# Reading an antibody interface on a DUF1127 protein

The binder covers a mostly helical surface of a DUF1127 domain-containing protein from Rhodobacterales, where acidic side chains lie among hydrophobic patches. It is an antibody Fv whose light chain lies across the middle of the target sequence, while its heavy-chain CDR-H3 loop reaches the C-terminal helix and tail.

Target sequence: MAFATDIRAAEAGIQDRIIAAYKGLVEKFERYNVYRTTFNELNALSNRDLADLGMHRSMIKRIAIEAAYT

Starting binder: VH: EVQLVESGGGVVQPGGSLRLSCAASGFTFSSYAMHWVRQAPGKGLEWVSVINTDGSTIYYADSVKGRFSISRDDSKNSLYLQMNSLRTEDTALYYCAKSLWGTGPSVAALLQGMDVWGQGTTVTVSS VL: QSVLTQPPSASGTPGQRVTISCSGSSSNVRIILVNWYQQLPGTAPKLLIYSNNQRPSGVPDRFSGSKSGTSASLAISGLQSEDEADYYCAALGRGLRVVFGGGTKLTVL

Co-folded model of the target and the binder:
């Protein structure tokens, strides 16, 4: 009884760690998609279009990183 | 349970002032940009303002610029909107909303969706 | 004074696929980083789609977004009666402000 209970507790702890790792991976993928989409969308704009948004092309990478990762 | 609760709405005459509050709970308030969005009766959504995490980046819709002031108090988990020189066209249900992701102090707050909204507080400006 | 144009209404029957369009104020105005919101009657808006085509957690995959340079589309497949709501697109506008479309009232027949 005690040994079987310890194995089930350890298996539950392992499952919880696997679920947390999976959620962490999914969040990292979603963050990268935000970065990639933001960068690609801004980078496709002309310099005039960027200026209309209040941006300069030199800011695009920083803005995309900050939108996704900070 | 992520939650936003607006308060401070009421009836005021044109030229009057109101201060709206938004109480946040269930998330790290200081890590998120916050927005105000309004909806006039029977009309669509109109974005009003945003404030980033440290208050260094603030933007307003042209329709309210110079009359409204957004602020935050992270120690109270609260967002505010001071509304001065109110006009009849400011009559609306006012929502607060949080940005989808935590953002730094940059303009990046404008590039994200608003994933959690309050139920709104009603402002009526009439003579 | 919406700078994003949506049809004022849309309709479908249960099980059908419906699309709602969102475009800039003219055909040559680019829109970027489109979000979609659902507003059920008497409730606050709910985020359905962000970054053109991504679903936040808890949004069913029958909701999908797509975008070309000047327009965006929300698609709802397997239409259900609870999908009857107002739908708004939003995008980044001039001077680093958020702009909403005028909204589309979806009726499920």
């Amino acid at each position: 009884m005690a040994f079987a209970t310890d194995i089930r507790a350890a298996e539950a702890g392992i499952q919880d760690r696997i679920i947390a790792a999976y959620k962490g991976l999914v969040e990292k993928f979603e963050r990268y998609n935000v970065y990639r989409t933001t960068f690609n969308e801004l980078n496709a704009l002309s310099n005039r279009d960027l200026a209309d948004l209040g941006m300069h092309r030199s800011m695009i990478k920083r803005i995309a990183i900050e939108a996704a990762y900070t | 349970e992520v939650q936003l609760v607006e308060s401070g709405g009421g009836v005021v005459q044109p030229g009057g002032s109101l201060r709206l509050s938004c109480a946040a709970s269930g998330f790290t308030f200081s890590s998120y940009a916050m927005h105000w969005v309004r909806q006039a009766p029977g009309k669509g959504l109109e974005w009003v303002s945003v404030i980033n995490t440290d208050g260094s980046t603030i933007y307003y819709a042209d329709s309210v610029k110079g009359r409204f002031s957004i602020s935050r108090d992270d120690s109270k988990n609260s967002l505010y909107l001071q509304m001065n020189s109110l006009r009849t066209e400011d009559t609306a249900l006012y929502y607060c909303a949080k940005s989808l992701w935590g953002t730094g102090p940059s303009v990046a707050a404008l590039l994200q969706g608003m994933d959690v909204w309050g139920q709104g507080t009603t402002v009526t400006v009439s003579s | 004074q919406s700078v994003l144009t949506q049809p004022p209404s849309a309709s479908g029957t249960p099980g059908q696929r419906v699309t709602i369009s969102c475009s800039g104020s003219s055909s040559n105005v680019r829109i970027i980083l489109v979000n979609w919101y659902q507003q059920l009657p008497g409730t606050a808006p709910k985020l359905l789609i962000y970054s053109n085509n991504q679903r936040p957690s808890g949004v069913p995959d029958r909701f999908s977004g797509s975008k070309s340079g000047t327009s965006a589309s929300l698609a709802i497949s397997g239409l259900q009666s609870e999908d009857e709501a107002d739908y708004y697109c939003a995008a980044l506008g001039r001077g680093l402000r958020v702009v909403f479309g005028g909204g589309t009232k979806l009726t499920v027949l």

All structures and binding effects here are computed estimates that only experiments could confirm. Numbering runs sequentially along each chain rather than following an antibody scheme. Each mutant is built on and compared with the reference, meaning the best design so far.

## The rim and the light-chain hydrogen bonds

How does light-chain Q54D + G93I alter the interaction with the target?

The predicted interaction is diminished. Light-chain Q54 in CDR-L2 only grazes target E30, N33 and V34, and G93 in CDR-L3 grazes target L53. The mutant cannot be placed reliably, so any cause is a guess: aspartate may repel E30, or isoleucine may crowd its loop.

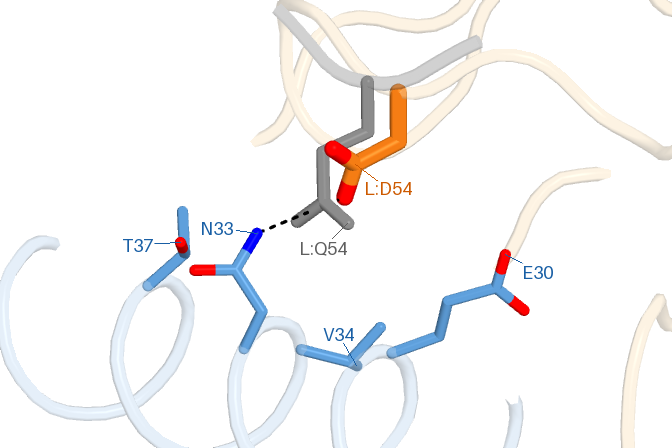
Light-chain Q54D is shown with the old side chain gray, the new one orange, and target E30, N33, V34 and T37 blue. The close-ups each come from a single predicted structure, whose polar contacts are dashed; the text follows the consensus of the predictions, so the two can differ.

Would ordering heavy-chain T103L + light-chain R94N give a better binder?

No, it is expected to be far worse. Heavy-chain T103 hardly meets target T70, and light-chain R94 skims target D52 and L53. Losing a positive charge near D52 could matter, but such faint contacts do not explain the drop, and no dependable pose emerges.

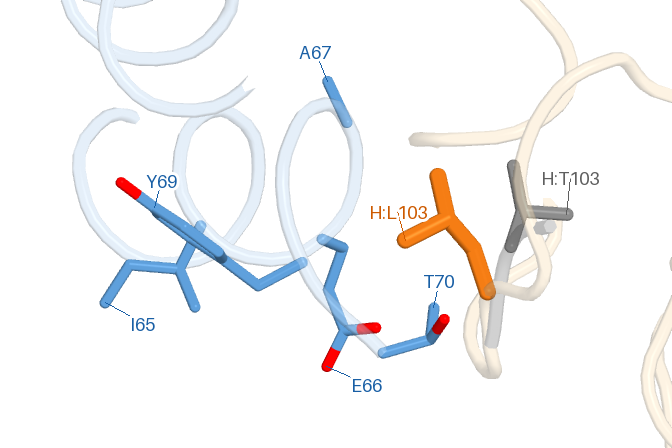
Heavy-chain T103L is shown near target E66, A67, Y69 and T70.

Is light-chain N52H + G95S a stronger or weaker binder than the reference?

Weaker, by prediction. Light-chain N52 hydrogen bonds to target E41, and light-chain G95 makes a backbone-to-backbone hydrogen bond with target D52. A bulkier histidine or a less flexible serine might disturb these bonds, though the mutant's placement is too uncertain to tell.

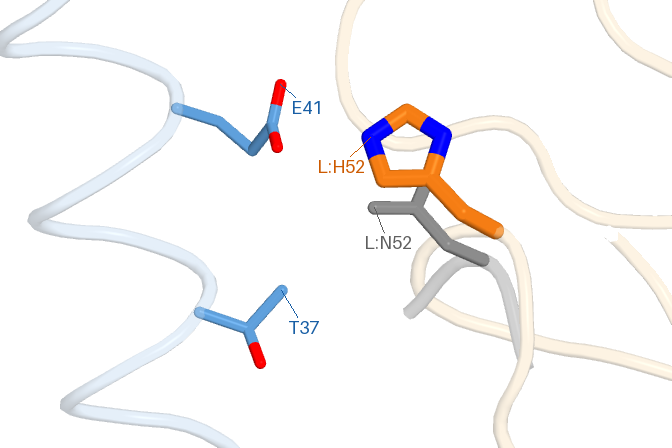
Light-chain N52H appears beside target T37 and E41.

## CDR-H3 and the CDR-L2 region

Does heavy-chain T103H make the binder less effective?

No, it is modelled as about equally effective. Where threonine only brushes target T70, histidine rests against it and adds a hydrogen bond between the backbones. Contact with this terminal, possibly mobile residue seems to be worth little, and the starting design remains the reference.

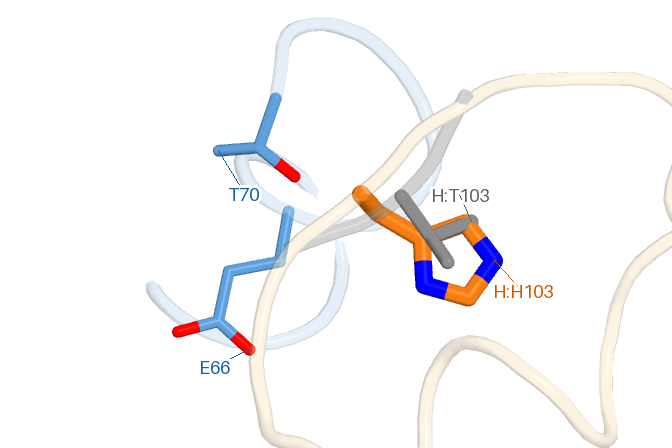
Heavy-chain T103H is drawn with target E66 and T70.

Does heavy-chain G102I + light-chain S51G help or hurt?

It hurts predicted binding badly. Heavy-chain G102 lies at the edge of target T70, and light-chain S51 just reaches target V34 and T37. The mutant has no trustworthy pose. A branched side chain may strain CDR-H3 where glycine fits, but the two swaps cannot be judged separately.

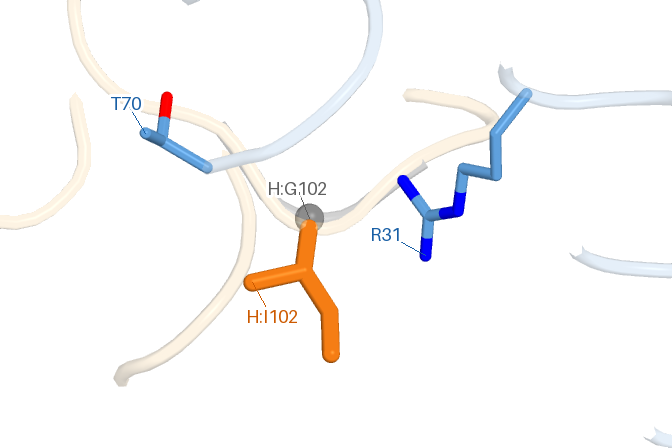
Heavy-chain G102I, laid onto the earlier design's pose, is shown with target R31 and T70.

What does light-chain S51T do to the interaction?

It enhances the computed interaction. Serine in this CDR-L2 position scarcely reaches target V34 and T37, whereas threonine sits against both. Its extra methyl group probably fills a small gap on the helix face while retaining the hydroxyl. This mutant becomes the reference.

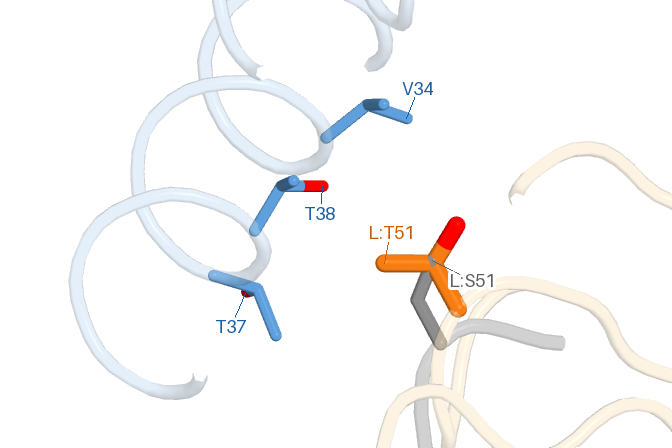
Light-chain S51T is shown beside target V34, T37 and T38.

Would heavy-chain G102T + S106L be a better binder to order than the reference?

No, the prediction is far worse. Leucine cannot make the side-chain hydrogen bond that heavy-chain S106 offers target E66, and threonine may restrict the backbone at heavy-chain 102, near target T70. Either could contribute, but the new contacts remain unresolved.

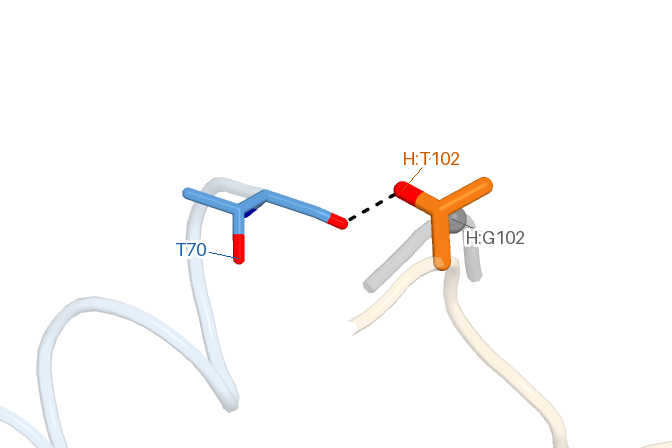
Heavy-chain G102T appears near target T70.

Does heavy-chain G102D + light-chain Y50R bind more strongly or more weakly than the reference?

Far more weakly, as modelled. The light-chain framework residue Y50 leans on target V34, while arginine only skims target E30 and V34. Heavy-chain D102, like glycine, hardly meets target T70. Light-chain L96 also loses its backbone bond to target L53 and its contact with M55, suggesting a wider disturbance.

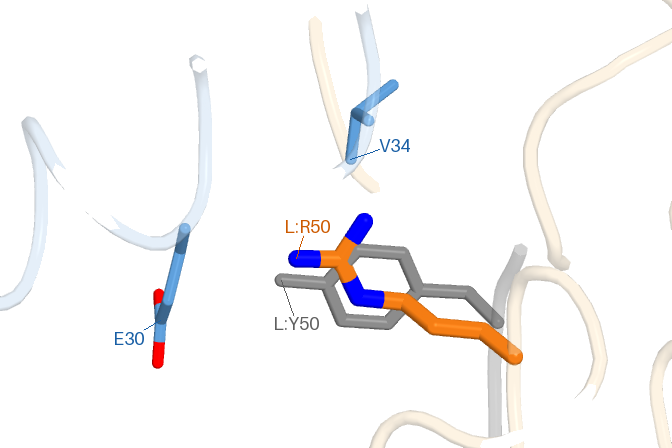
Light-chain Y50R is drawn with target E30 and V34.

Does heavy-chain A108P + light-chain T51I render the binder less effective?

Yes, it is predicted to be much less effective. Heavy-chain A108 nestles against target E66 and A67, as light-chain T51 does against target V34 and T37. Proline may distort CDR-H3, and isoleucine may overfill threonine's space, although no reliable structure supports either idea.

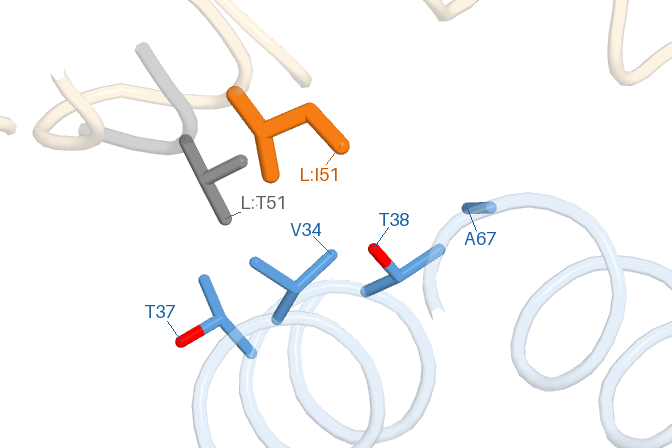
Light-chain T51I is shown among target V34, T37, T38 and A67.

Is heavy-chain W101R + Q112I a help or a hindrance?

It helps predicted binding. Like tryptophan, heavy-chain R101 lies against target R31, and despite their like charges it adds a hydrogen bond to the backbone of target A68. Heavy-chain I112 trades glutamine's bond to the target A67 backbone for nonpolar contact with that residue. Either change could supply the gain, and both enter the reference.

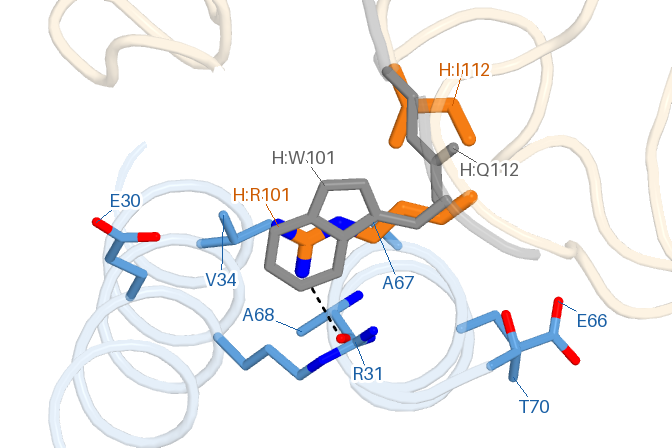
Heavy-chain W101R + Q112I is shown with target E30, R31, A67 and A68.

## CDR-L3 and the CDR-H3 contacts

How does light-chain L96D change the interaction?

The computed interaction is essentially unaltered, so the swap is not kept. Leucine contacts target L53 and G54 and bonds to the L53 backbone, while aspartate finds no lasting partner. Light-chain I32 and G95 lose contacts too. Possibly in compensation, light-chain R30 forms a salt bridge with target D49, and light-chain R97 bonds to the L53 backbone.

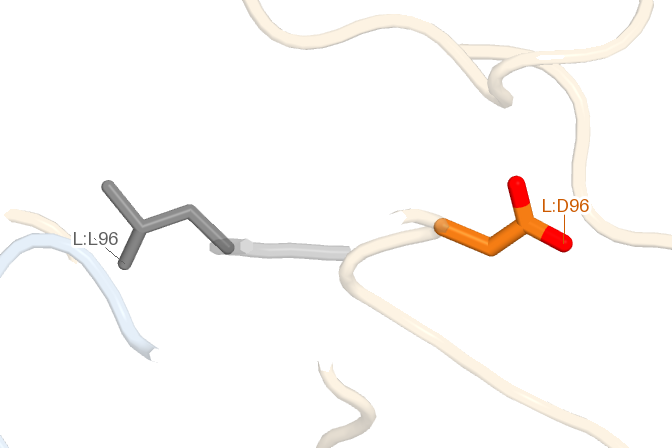
Light-chain L96D is shown with the old binder laid onto the new pose and no target residue close enough to draw.

Would ordering heavy-chain R101K + S106R improve on the reference?

No, a far worse binder is expected. Lysine stays near the positive target R31 but loses arginine's packing and its bond to target A68. Heavy-chain R106 replaces serine's hydrogen bonds to target E66 with a salt bridge, yet presses against the positive target R62. Heavy-chain G102 also loses its bond to target T70. Repulsion and lost bonds plausibly outweigh the bridge.

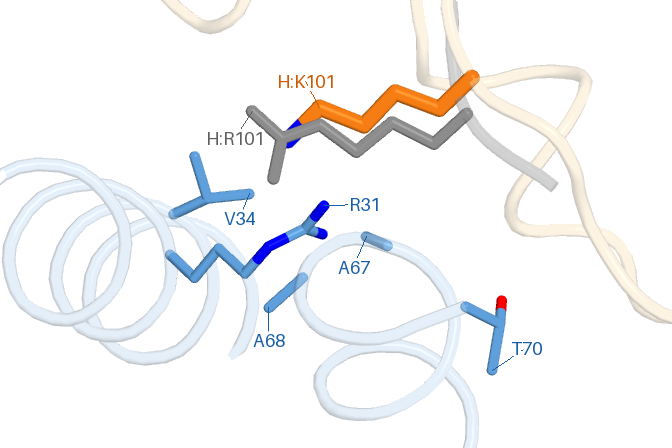
Heavy-chain R101K appears with target R31, A67, A68 and T70.

Is light-chain L92Y stronger or weaker than the reference?

It is modelled as weaker. Leucine in CDR-L3 fits against the hydrophobic target L53 and M55, whereas tyrosine only grazes L53, perhaps because its rigid ring fits poorly. Other contacts come and go, with the light chain losing some packing on target L42 and L45.

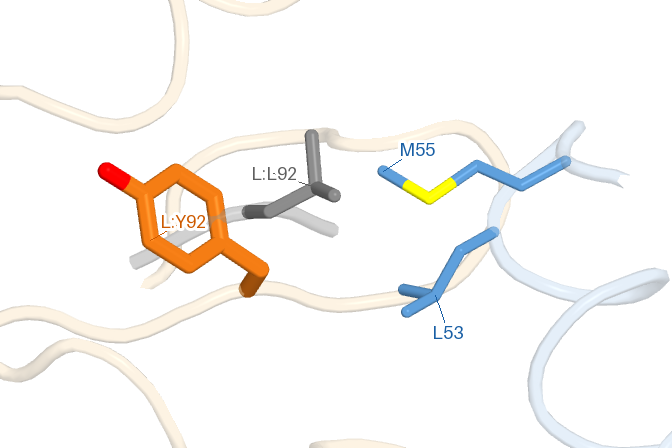
Light-chain L92Y is drawn beside target L53 and M55.

Does heavy-chain S106Y leave the binder less effective?

No, predicted binding is about the same, and serine stays. Tyrosine gives up the hydrogen bonds to target E66 but spreads across target M59, R62, I63 and E66. Broader packing appears roughly to repay the lost polar contacts.

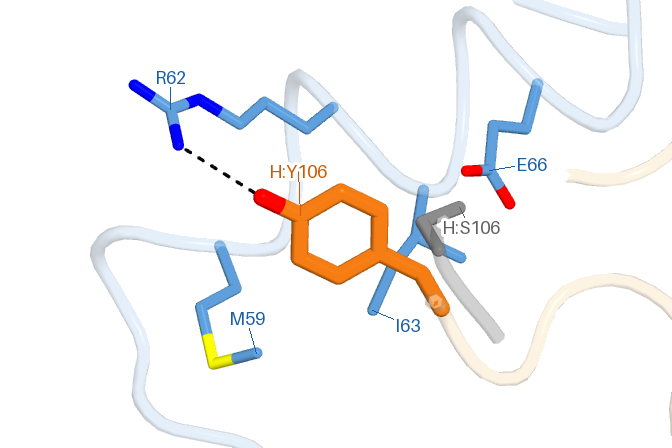
Heavy-chain S106Y is shown with target M59, R62, I63 and E66.

Does heavy-chain S106N + V107M help or hurt?

It helps, according to the prediction. Heavy-chain N106 keeps the backbone and side-chain hydrogen bonds to target E66 while also settling against R62, I63 and E66. At heavy-chain 107, valine's contact with target I63 gives way to the longer methionine's contact with target M55. Neither swap is tested alone, and the pair is carried forward.

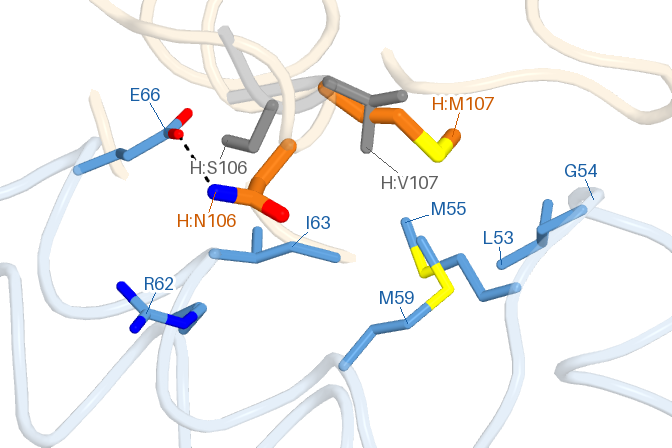
Heavy-chain S106N + V107M appears with target M55, R62, I63 and E66.

## The target helices facing both chains

How does heavy-chain R101S + P105F affect the interaction?

The modelled interaction is greatly diminished. In this reference, heavy-chain R101 forms a salt bridge with target E30, contacts R31 and bonds to the A67 backbone; serine only bonds to the target E66 backbone. Phenylalanine covers target M59, R62, I63 and E66, far more than proline does. However, heavy-chain G104 and N106 lose their backbone bonds to E66, suggesting that new contacts displace more useful ones.

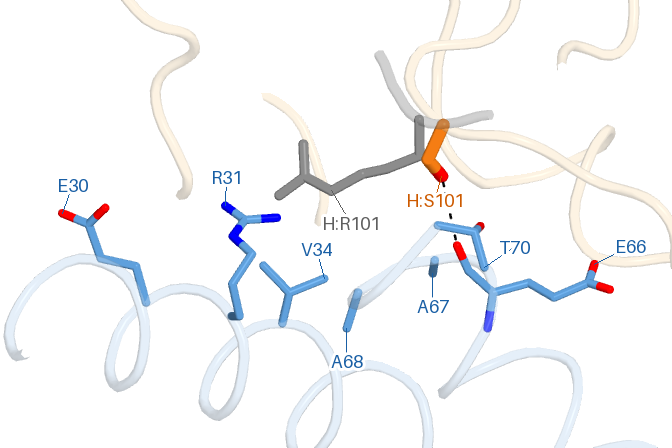
Heavy-chain R101S is drawn with target E30, R31, E66 and A67.

Would heavy-chain A108G + light-chain I32F make a better binder to order?

No, it is computed to be far worse. Glycine gives up alanine's close fit against target E66 and A67. In CDR-L1, phenylalanine keeps isoleucine's contacts with target E41, L42 and L45 and adds L53, but light-chain R30, L92 and L96 each lose packing. The missing methyl group, crowding by the ring, or both may be responsible.

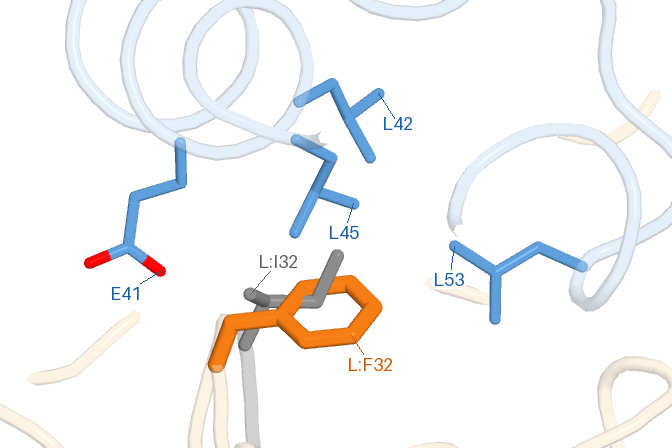
Light-chain I32F is shown among target E41, L42, L45 and L53.

Is heavy-chain G104N + light-chain Y50R a stronger or weaker binder than the reference?

Far weaker, by prediction, and with no convincing pose. The heavy-chain G104 backbone bonds to target E66, while light-chain Y50 now rests on target E30 and hydrogen bonds to it. Arginine might seem suited to that acid, but losing the aromatic ring or glycine's flexibility may cost more than the charge offers.

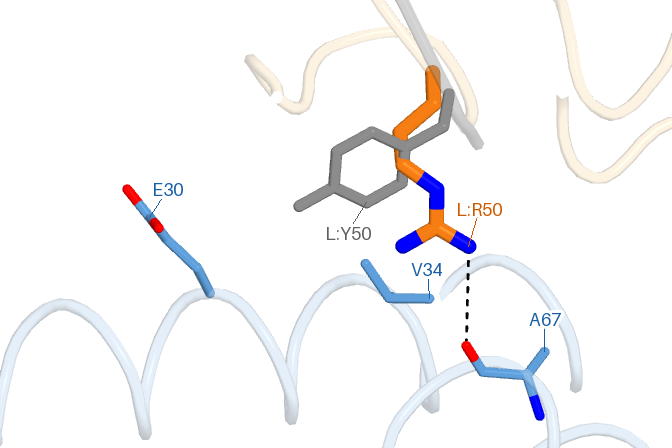
Light-chain Y50R appears near target E30, V34 and A67.

## The whole interface

The best design carries heavy-chain W101R + S106N + V107M + Q112I and light-chain S51T. It is predicted to bind far better than the starting design, with moderate confidence in its modelled interface.

Final binder: VH: EVQLVESGGGVVQPGGSLRLSCAASGFTFSSYAMHWVRQAPGKGLEWVSVINTDGSTIYYADSVKGRFSISRDDSKNSLYLQMNSLRTEDTALYYCAKSLRGTGPNMAALLIGMDVWGQGTTVTVSS VL: QSVLTQPPSASGTPGQRVTISCSGSSSNVRIILVNWYQQLPGTAPKLLIYTNNQRPSGVPDRFSGSKSGTSASLAISGLQSEDEADYYCAALGRGLRVVFGGGTKLTVL

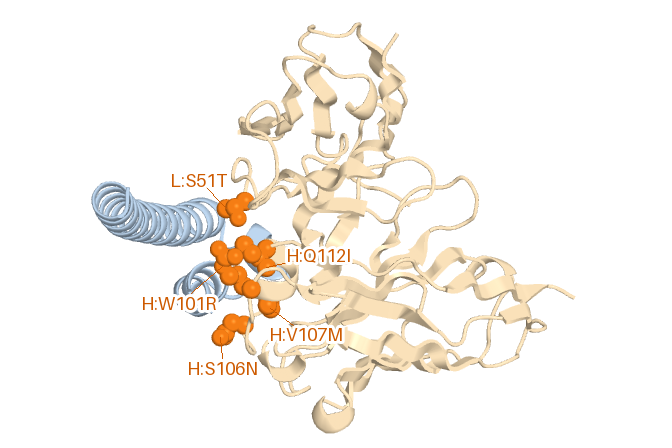
The final complex shows the target in pale blue, the binder in pale orange and the side chains that differ from the start as orange spheres.

On the heavy chain, the predictions favor a CDR-H3 that combines hydrogen bonds with close packing. A long arginine at 101 reaches target E30 and the A67 backbone, and a compact polar residue at 106 bonds to target E66. Nonpolar side chains complete the fit, with methionine at 107 against target M55, and alanine at 108 and isoleucine at 112 against target A67.

On the light chain, they favor threonine at 51 against target V34 and T37, and leucine at 92 against target L53 and M55, both supported by single swaps. Light-chain I32 and L33 supply aliphatic packing, Y50 meets target E30, and light-chain N52 and K67 give target E41 a hydrogen bond and a salt bridge.

The predictions argue against tyrosine at light-chain 92. They also caution against replacing heavy-chain G102, G104 or A108, shortening heavy-chain R101, enlarging light-chain I32 or putting arginine at light-chain 50, although that evidence comes from paired swaps. Extra contact alone does not ensure a gain: this surface appears to favor side chains that fill gaps while leaving the surrounding bonds and packing largely intact.